# Replacements in a nanobody against a DUF4258 protein

The target is a DUF4258 domain-containing protein from Bacillota.

Target sequence: MKVIVTVHARQRLHEERQRGIRVEDIIRAANQIPGSVPIATRFRGFMSLSGRTFDIVAKDIAQGRLVITVIGK

Starting nanobody sequence: EVQLVESGGRLVRTGGSLRLSCAASGYTVSFIDSGWFRQAPGKEREVVAAIDDDYGSTWYADSVKGRFTISRDNAKNTVYLQMNSLKPEDTAVYYCARAYLDDESDDDDPLITYWGQGTQVTVSS

Here is the predicted structure of the unmutated complex.
């Protein structure tokens, strides 16, 4: 499905907490979420290719699945 | 503290209309997402309608599409649910929920959801 990573989420990827997490990891994570996401929802426990665990906050809009932020763990 | 206060729920006849309001008061934040939920007796709470505060995109449950409209008034910091062509199946307590993103802190839960107290809508045959 189409995944839209917000400017905010992309900016968060430059922070130390998100080291080792790339936009491609976020897109893959968003595509793993089954069903619709009608409201902003935190999804937990994704893993980056570098081995970092992270969560995303996502919501479905008319244009696709919007990733609002990322939280490195 | 942010408080959400719903109003507008009442008894109406089948085919009638209602408008629910959800006003935010206290120290308010920039919400990123807003929605209306409902819970009928003996059932789980379900999402009815949602609106994205940044993109303006709306979402509706299939059971209410074409009958309900979510909207917001930014100047009043209020979210509305216009309900038309009401059916007995719409009888429920309706809750407003609005979300704020606070991901600048080290808190483990950056998505903060505020809930109203609920407002009863009863649709008679």
């Amino acid at each position: 499905m189409k995944v839209i990573v917000t400017v905010h989420a992309r900016q968060r990827l430059h922070e130390e907490r998100q080291r080792g997490i790339r936009v491609e990891d976020i897109i893959r994570a968003a595509n793993q979420i089954p069903g619709s996401v009608p409201i902003a929802t935190r999804f937990r426990g994704f893993m980056s290719l570098s081995g970092r665990t992270f969560d995303i906050v996502a919501k479905d809009i008319a244009q696709g699945r919007l990733v609002i932020t990322v939280i490195g763990k | 503290e942010v408080q959400l206060v719903e109003s507008g729920g009442r008894l109406v006849r089948t085919g009638g209309s209602l408008r629910l309001s959800c006003a935010a008061s206290g120290y308010t934040v920039s919400f990123i997402d807003s929605g209306w939920f409902r819970q009928a007796p003996g059932k789980e709470r379900e999402v009815v309608a949602a609106i994205d505060d940044d993109y303006g995109s709306t979402w509706y449950a299939d059971s209410v599409k074409g009958r309900f409209t979510i909207s917001r008034d930014n100047a009043k910091n209020t979210v509305y649910l216009q309900m038309n062509s009401l059916k007995p199946e719409d009888t429920a307590v309706y809750y407003c929920a609005r979300a704020y993103l606070d991901d600048e802190s080290d808190d483990d839960d950056p998505l903060i959801t505020y809930w109203g107290q609920g407002t009863q809508v009863t649709v008679s045959s």

The site spans strands carrying target R42, V57, K59, I61, L66, I68, T69 and I71, flanked by the P38–A40 loop and the helical residues H8 and R12. It mixes nonpolar surface with basic side chains. Numbering is sequential along each chain and follows no antibody scheme.

All structures and effects come from computational prediction, with no binding measured. Each variant makes one replacement in the incumbent, the best design up to that point.

## L101D

Given L101D in CDR3, the model expects greatly diminished binding. Binder L101 rests against target T69, whereas the aspartate variant cannot be placed on the target with confidence. The likely cost is forcing a charge into a position suited to a nonpolar side chain. The starting design remains the incumbent.

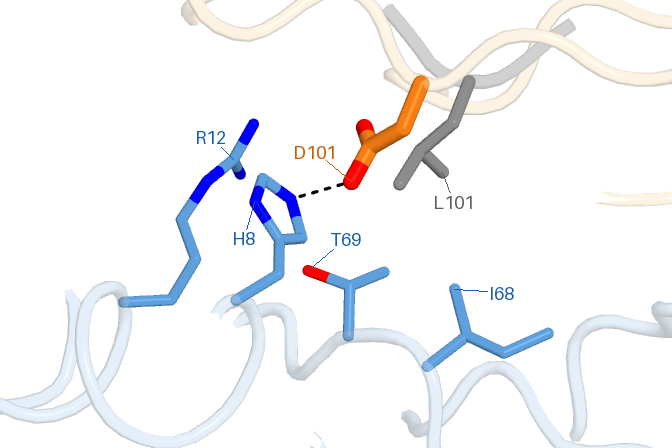
L101D is shown with target H8, R12, I68 and T69, with the old side chain gray, the new one orange and target residues blue. In every panel, a dashed line is a polar contact in that particular model; the text follows the consensus of the predictions, so the two can differ.

## Y100R

For Y100R in CDR3, the prediction is enhanced binding, and this variant becomes the incumbent. Neither side chain touches the target consistently. Elsewhere, binder L101, D103 and P110 gain packing against target I68, T69 and V57, respectively, while binder D109 loses its salt bridge to target R42. The benefit may be indirect, through the way CDR3 settles.

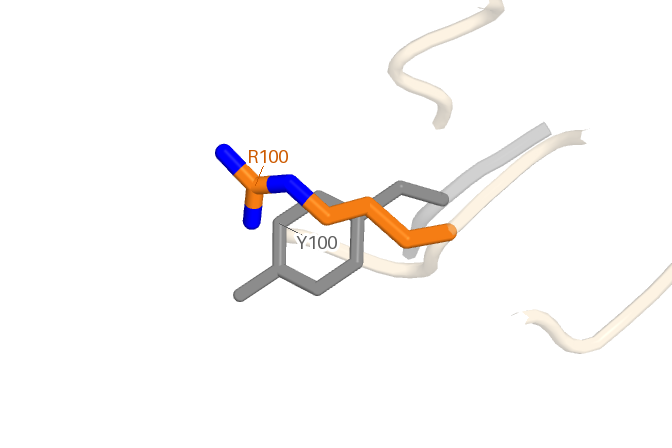
Y100R is shown with no target residue near enough to draw.

## D103F

Variant D103F, also in CDR3, has lower predicted affinity than the incumbent and is dropped. The aspartate hydrogen-bonds to target H8 and T69 and forms a salt bridge with target R12. Phenylalanine lies against all three but makes none of those bonds, and binder L101 loses contact with H8 and T69. The ring seems a poor substitute for polar pairing.

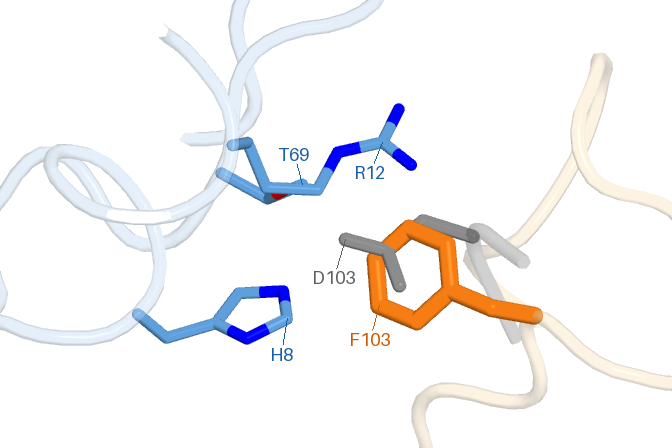
D103F is shown with target H8, R12 and T69.

## D33S

Once D33S is introduced in CDR1, the nanobody is predicted to bind more tightly, and the replacement is carried forward with Y100R. Serine keeps the packing against target I39 and A40 and the hydrogen bond to the A40 backbone, but gives up a salt bridge to target K59. Binder V47 and A50 gain contact with target P38. A small hydroxyl plausibly satisfies the backbone without the cost of stripping water from a carboxylate.

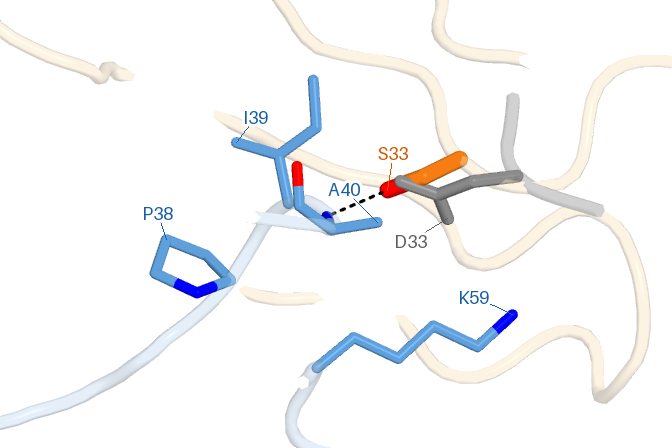
D33S is shown with target P38, I39, A40 and K59.

## A97I

With A97I at the base of CDR3, the model expects essentially unaltered binding. Alanine only grazes target I39, and the larger isoleucine does no more, so the added bulk appears to create no useful interface. The incumbent keeps A97.

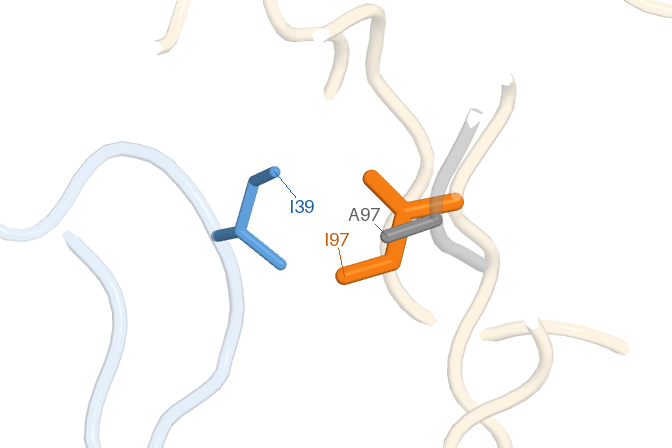
A97I is shown beside target I39.

## E104D

The prediction for E104D in CDR3 is little effect on binding. Both residues hydrogen-bond to target R12 through their own backbone, which probably explains why shortening the acidic side chain hardly matters. E104 is retained.

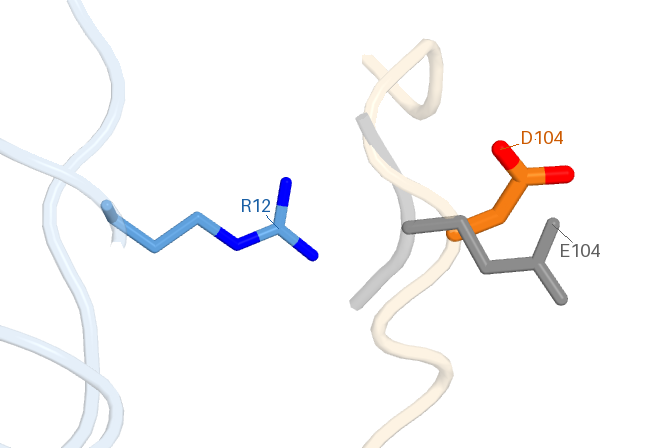
E104D is shown beside target R12.

## W59L

Predicted affinity for the CDR2 variant W59L is lower than the incumbent's, so W59 stays. Tryptophan lies against target S36 and P38, while leucine contacts target D60 instead. The salt bridge between binder D54 and target K59 also disappears. The broad indole ring likely covers the proline in a way that leucine cannot.

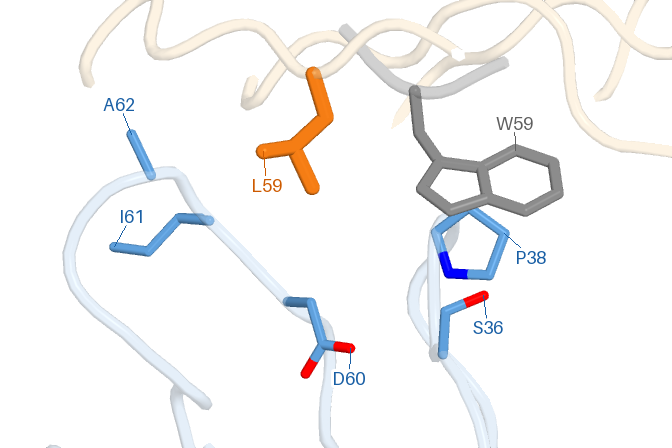
W59L is shown with target S36, P38, D60, I61 and A62.

## D103H

With D103H in place, the modelled binding is neither clearly tighter nor weaker, and the incumbent stands. Histidine holds no consistent target contact, giving up the aspartate's bonds to target H8, R12 and T69. The contacts do not explain why this loss is tolerated.

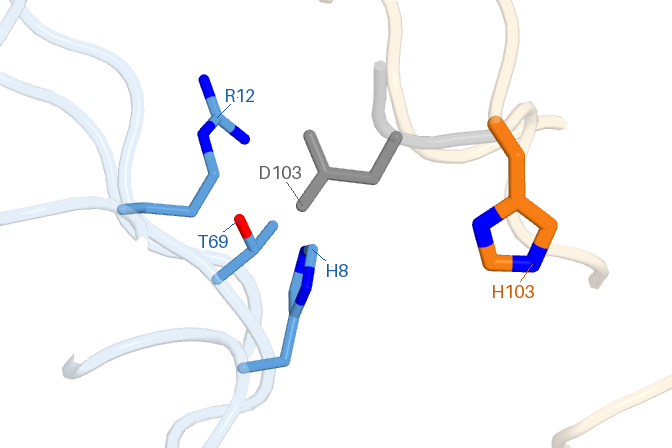
D103H is shown with target H8, R12 and T69.

## D103T

Given D103T, the model expects about the same binding, and D103 is kept. Threonine likewise fails to maintain the bonds to target H8, R12 and T69. In this incumbent, the aspartate's polar network may contribute less than its appearance suggests.

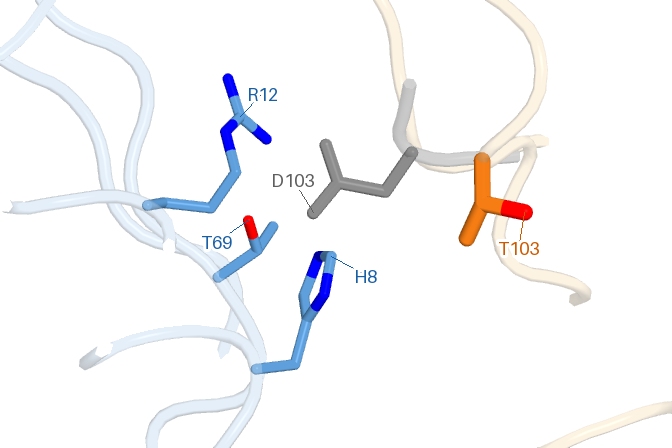
D103T is shown with target H8, R12 and T69.

## L101A

For L101A, the prediction is sharply reduced binding, and L101 stays. The incumbent's leucine sits against target I68, and trimming it to alanine leaves no reliable bound arrangement. Alanine adds no charge, so the loss of nonpolar bulk is a plausible cause common to this result and that of L101D.

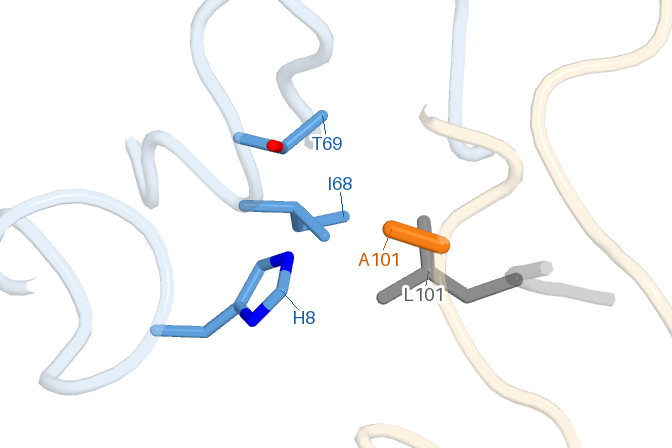
L101A is shown with target H8, I68 and T69.

## I112K

Variant I112K in CDR3 has higher predicted affinity than the incumbent, and the replacement joins Y100R and D33S. Neither residue engages the target steadily. Binder I32 and L101 regain contact with target I68 and T69, respectively, and binder D107 gains a salt bridge to target R12, while binder D108 loses one to target K73. An indirect adjustment of the loop could be responsible.

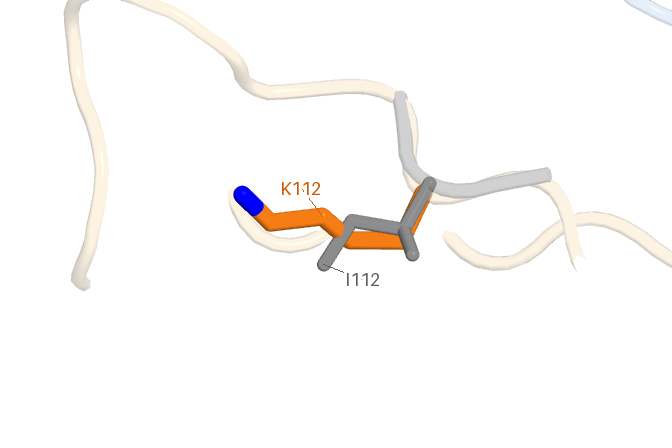
I112K is shown with no target residue near enough to draw.

## D52P

Once D52P enters CDR2, the nanobody becomes a weaker binder in the model, so D52 remains. Proline still touches target I61, but a backbone hydrogen bond replaces the salt bridge to target K59. Binder D54 also loses its bridge to K59, and binder Y55 leaves target I61 and L66. Proline's constrained backbone may distort this stretch of the loop.

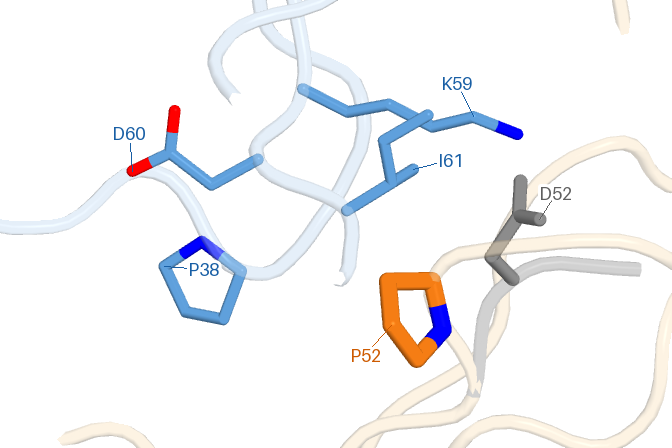
D52P is shown with target P38, K59, D60 and I61.

## D103Q

With D103Q, the model expects diminished binding, and the variant is set aside. Glutamine sustains none of the aspartate's contacts with target H8, R12 and T69. Binder L101 also loses T69, and binder D107 loses its salt bridge to R12. The aspartate may matter more in the incumbent that carries K112.

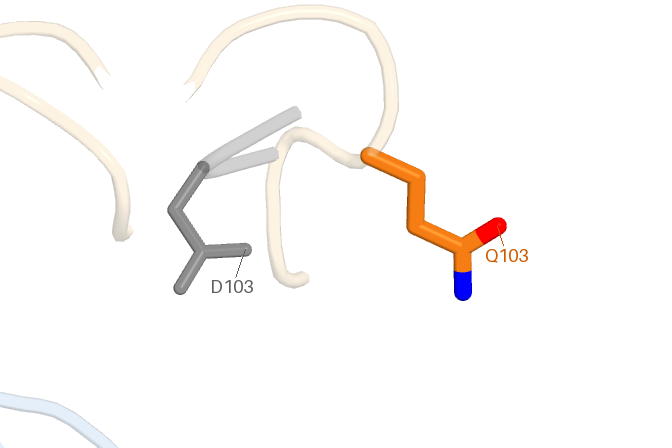
D103Q is shown with the old binder overlaid on the new pose and no target residue close enough to draw.

## D52N

The prediction for D52N is no appreciable change in binding, and the incumbent is kept. Asparagine trades the salt bridge to target K59 for a hydrogen bond and adds another to the target D60 backbone, although binder S57 loses contact with target I61 and A62. Taken with D52P, this suggests that polar bonding and loop shape matter more here than charge.

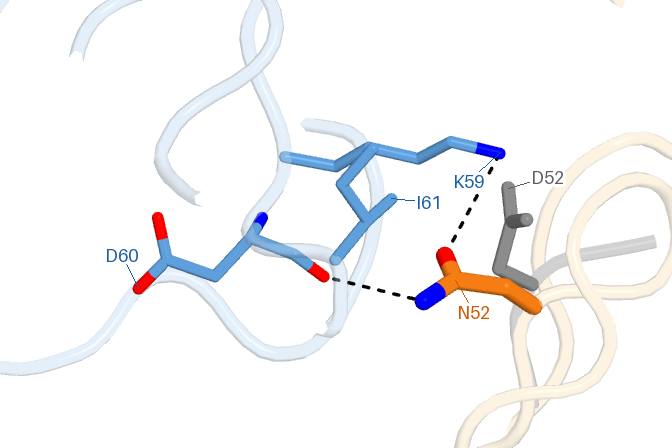
D52N is shown with target K59, D60 and I61.

## S33D

Variant S33D, which restores the starting residue, has far lower predicted affinity than the incumbent and is dropped. Aspartate keeps the hydrogen bond to target A40 and recovers its salt bridge to target K59. However, binder D54 loses its own bridge to K59, and binder I32 and A50 lose target A40 and P38, respectively. The carboxylate may compete for the lysine while disturbing nearby packing.

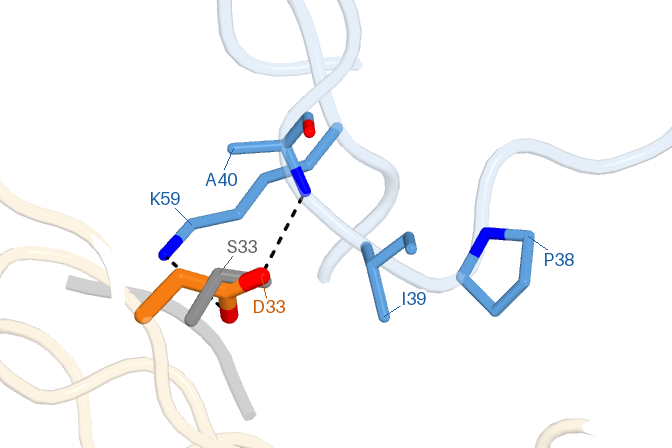
S33D is shown with target P38, I39, A40 and K59.

## S33R

Once S33R is introduced, predicted binding becomes much weaker, and S33 is retained. Arginine finds no stable contact, the nanobody shifts on the target, and binder I32 loses target A40, K59 and I68. The long cationic side chain probably does not fit where serine meets the target loop.

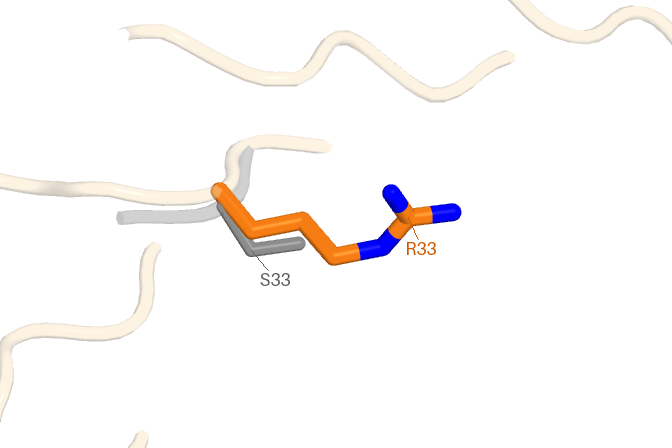
S33R is shown with the old binder overlaid on the new pose and no target residue close enough to draw.

## D103S

Given D103S, the model expects diminished binding, and the incumbent stands. Serine does not hold the aspartate's contacts with target H8, R12 and T69, and binder L101 again loses T69. A neutral polar group apparently cannot replace the carboxylate in this background. Histidine and threonine are tolerated in the design lacking K112, so the effects of side chain and background cannot be separated.

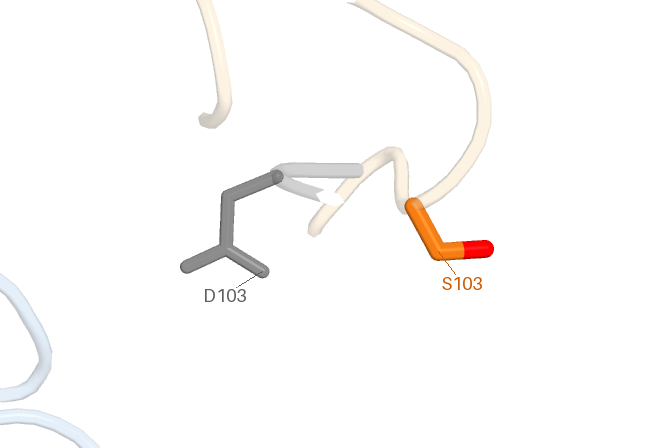
D103S is shown with the old binder overlaid on the new pose and no target residue close enough to draw.

## D33S, Y100R and I112K together

The best design carries D33S, Y100R and I112K. It is predicted to bind far better than the start, and its interface is modelled with confidence.

Final sequence: EVQLVESGGRLVRTGGSLRLSCAASGYTVSFISSGWFRQAPGKEREVVAAIDDDYGSTWYADSVKGRFTISRDNAKNTVYLQMNSLKPEDTAVYYCARARLDDESDDDDPLKTYWGQGTQVTVSS

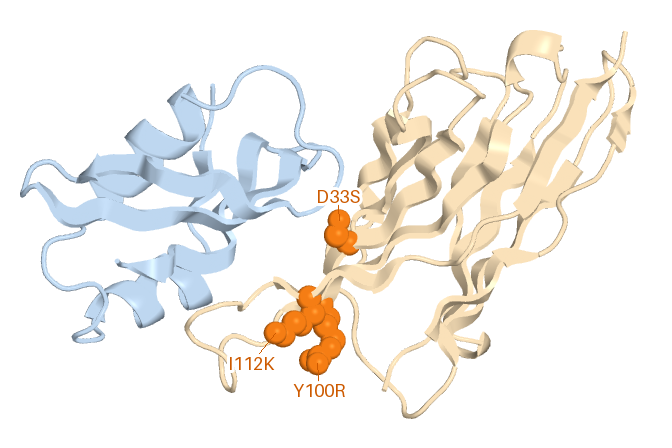
The final complex is shown with the target pale blue, the binder pale orange and the side chains that differ from the start as orange spheres.

## What the target asks of a binder

The predictions most strongly favor a sizeable nonpolar residue at binder position 101 and a small, neutral hydrogen-bonding residue at 33. L101 covers target I68 and T69, while S33 meets the target A40 backbone. Aspartate or alanine at 101, and aspartate or arginine at 33, are the replacements most worth avoiding, even when one adds a salt bridge.

In CDR2, the predictions prefer tryptophan to leucine at 59, against target P38. Position 52 accepts aspartate or asparagine as a polar partner for target K59, whereas proline is disfavored. In CDR3, aspartate is the safest choice at 103, facing target H8, R12 and T69. No alternative tried improves predicted binding, and phenylalanine, glutamine and serine reduce it.

The predictions also favor arginine at binder position 100 and lysine at 112. Neither holds a steady contact, so their likely role is to help CDR3 present its nonpolar and acidic side chains to this partly hydrophobic, partly basic site.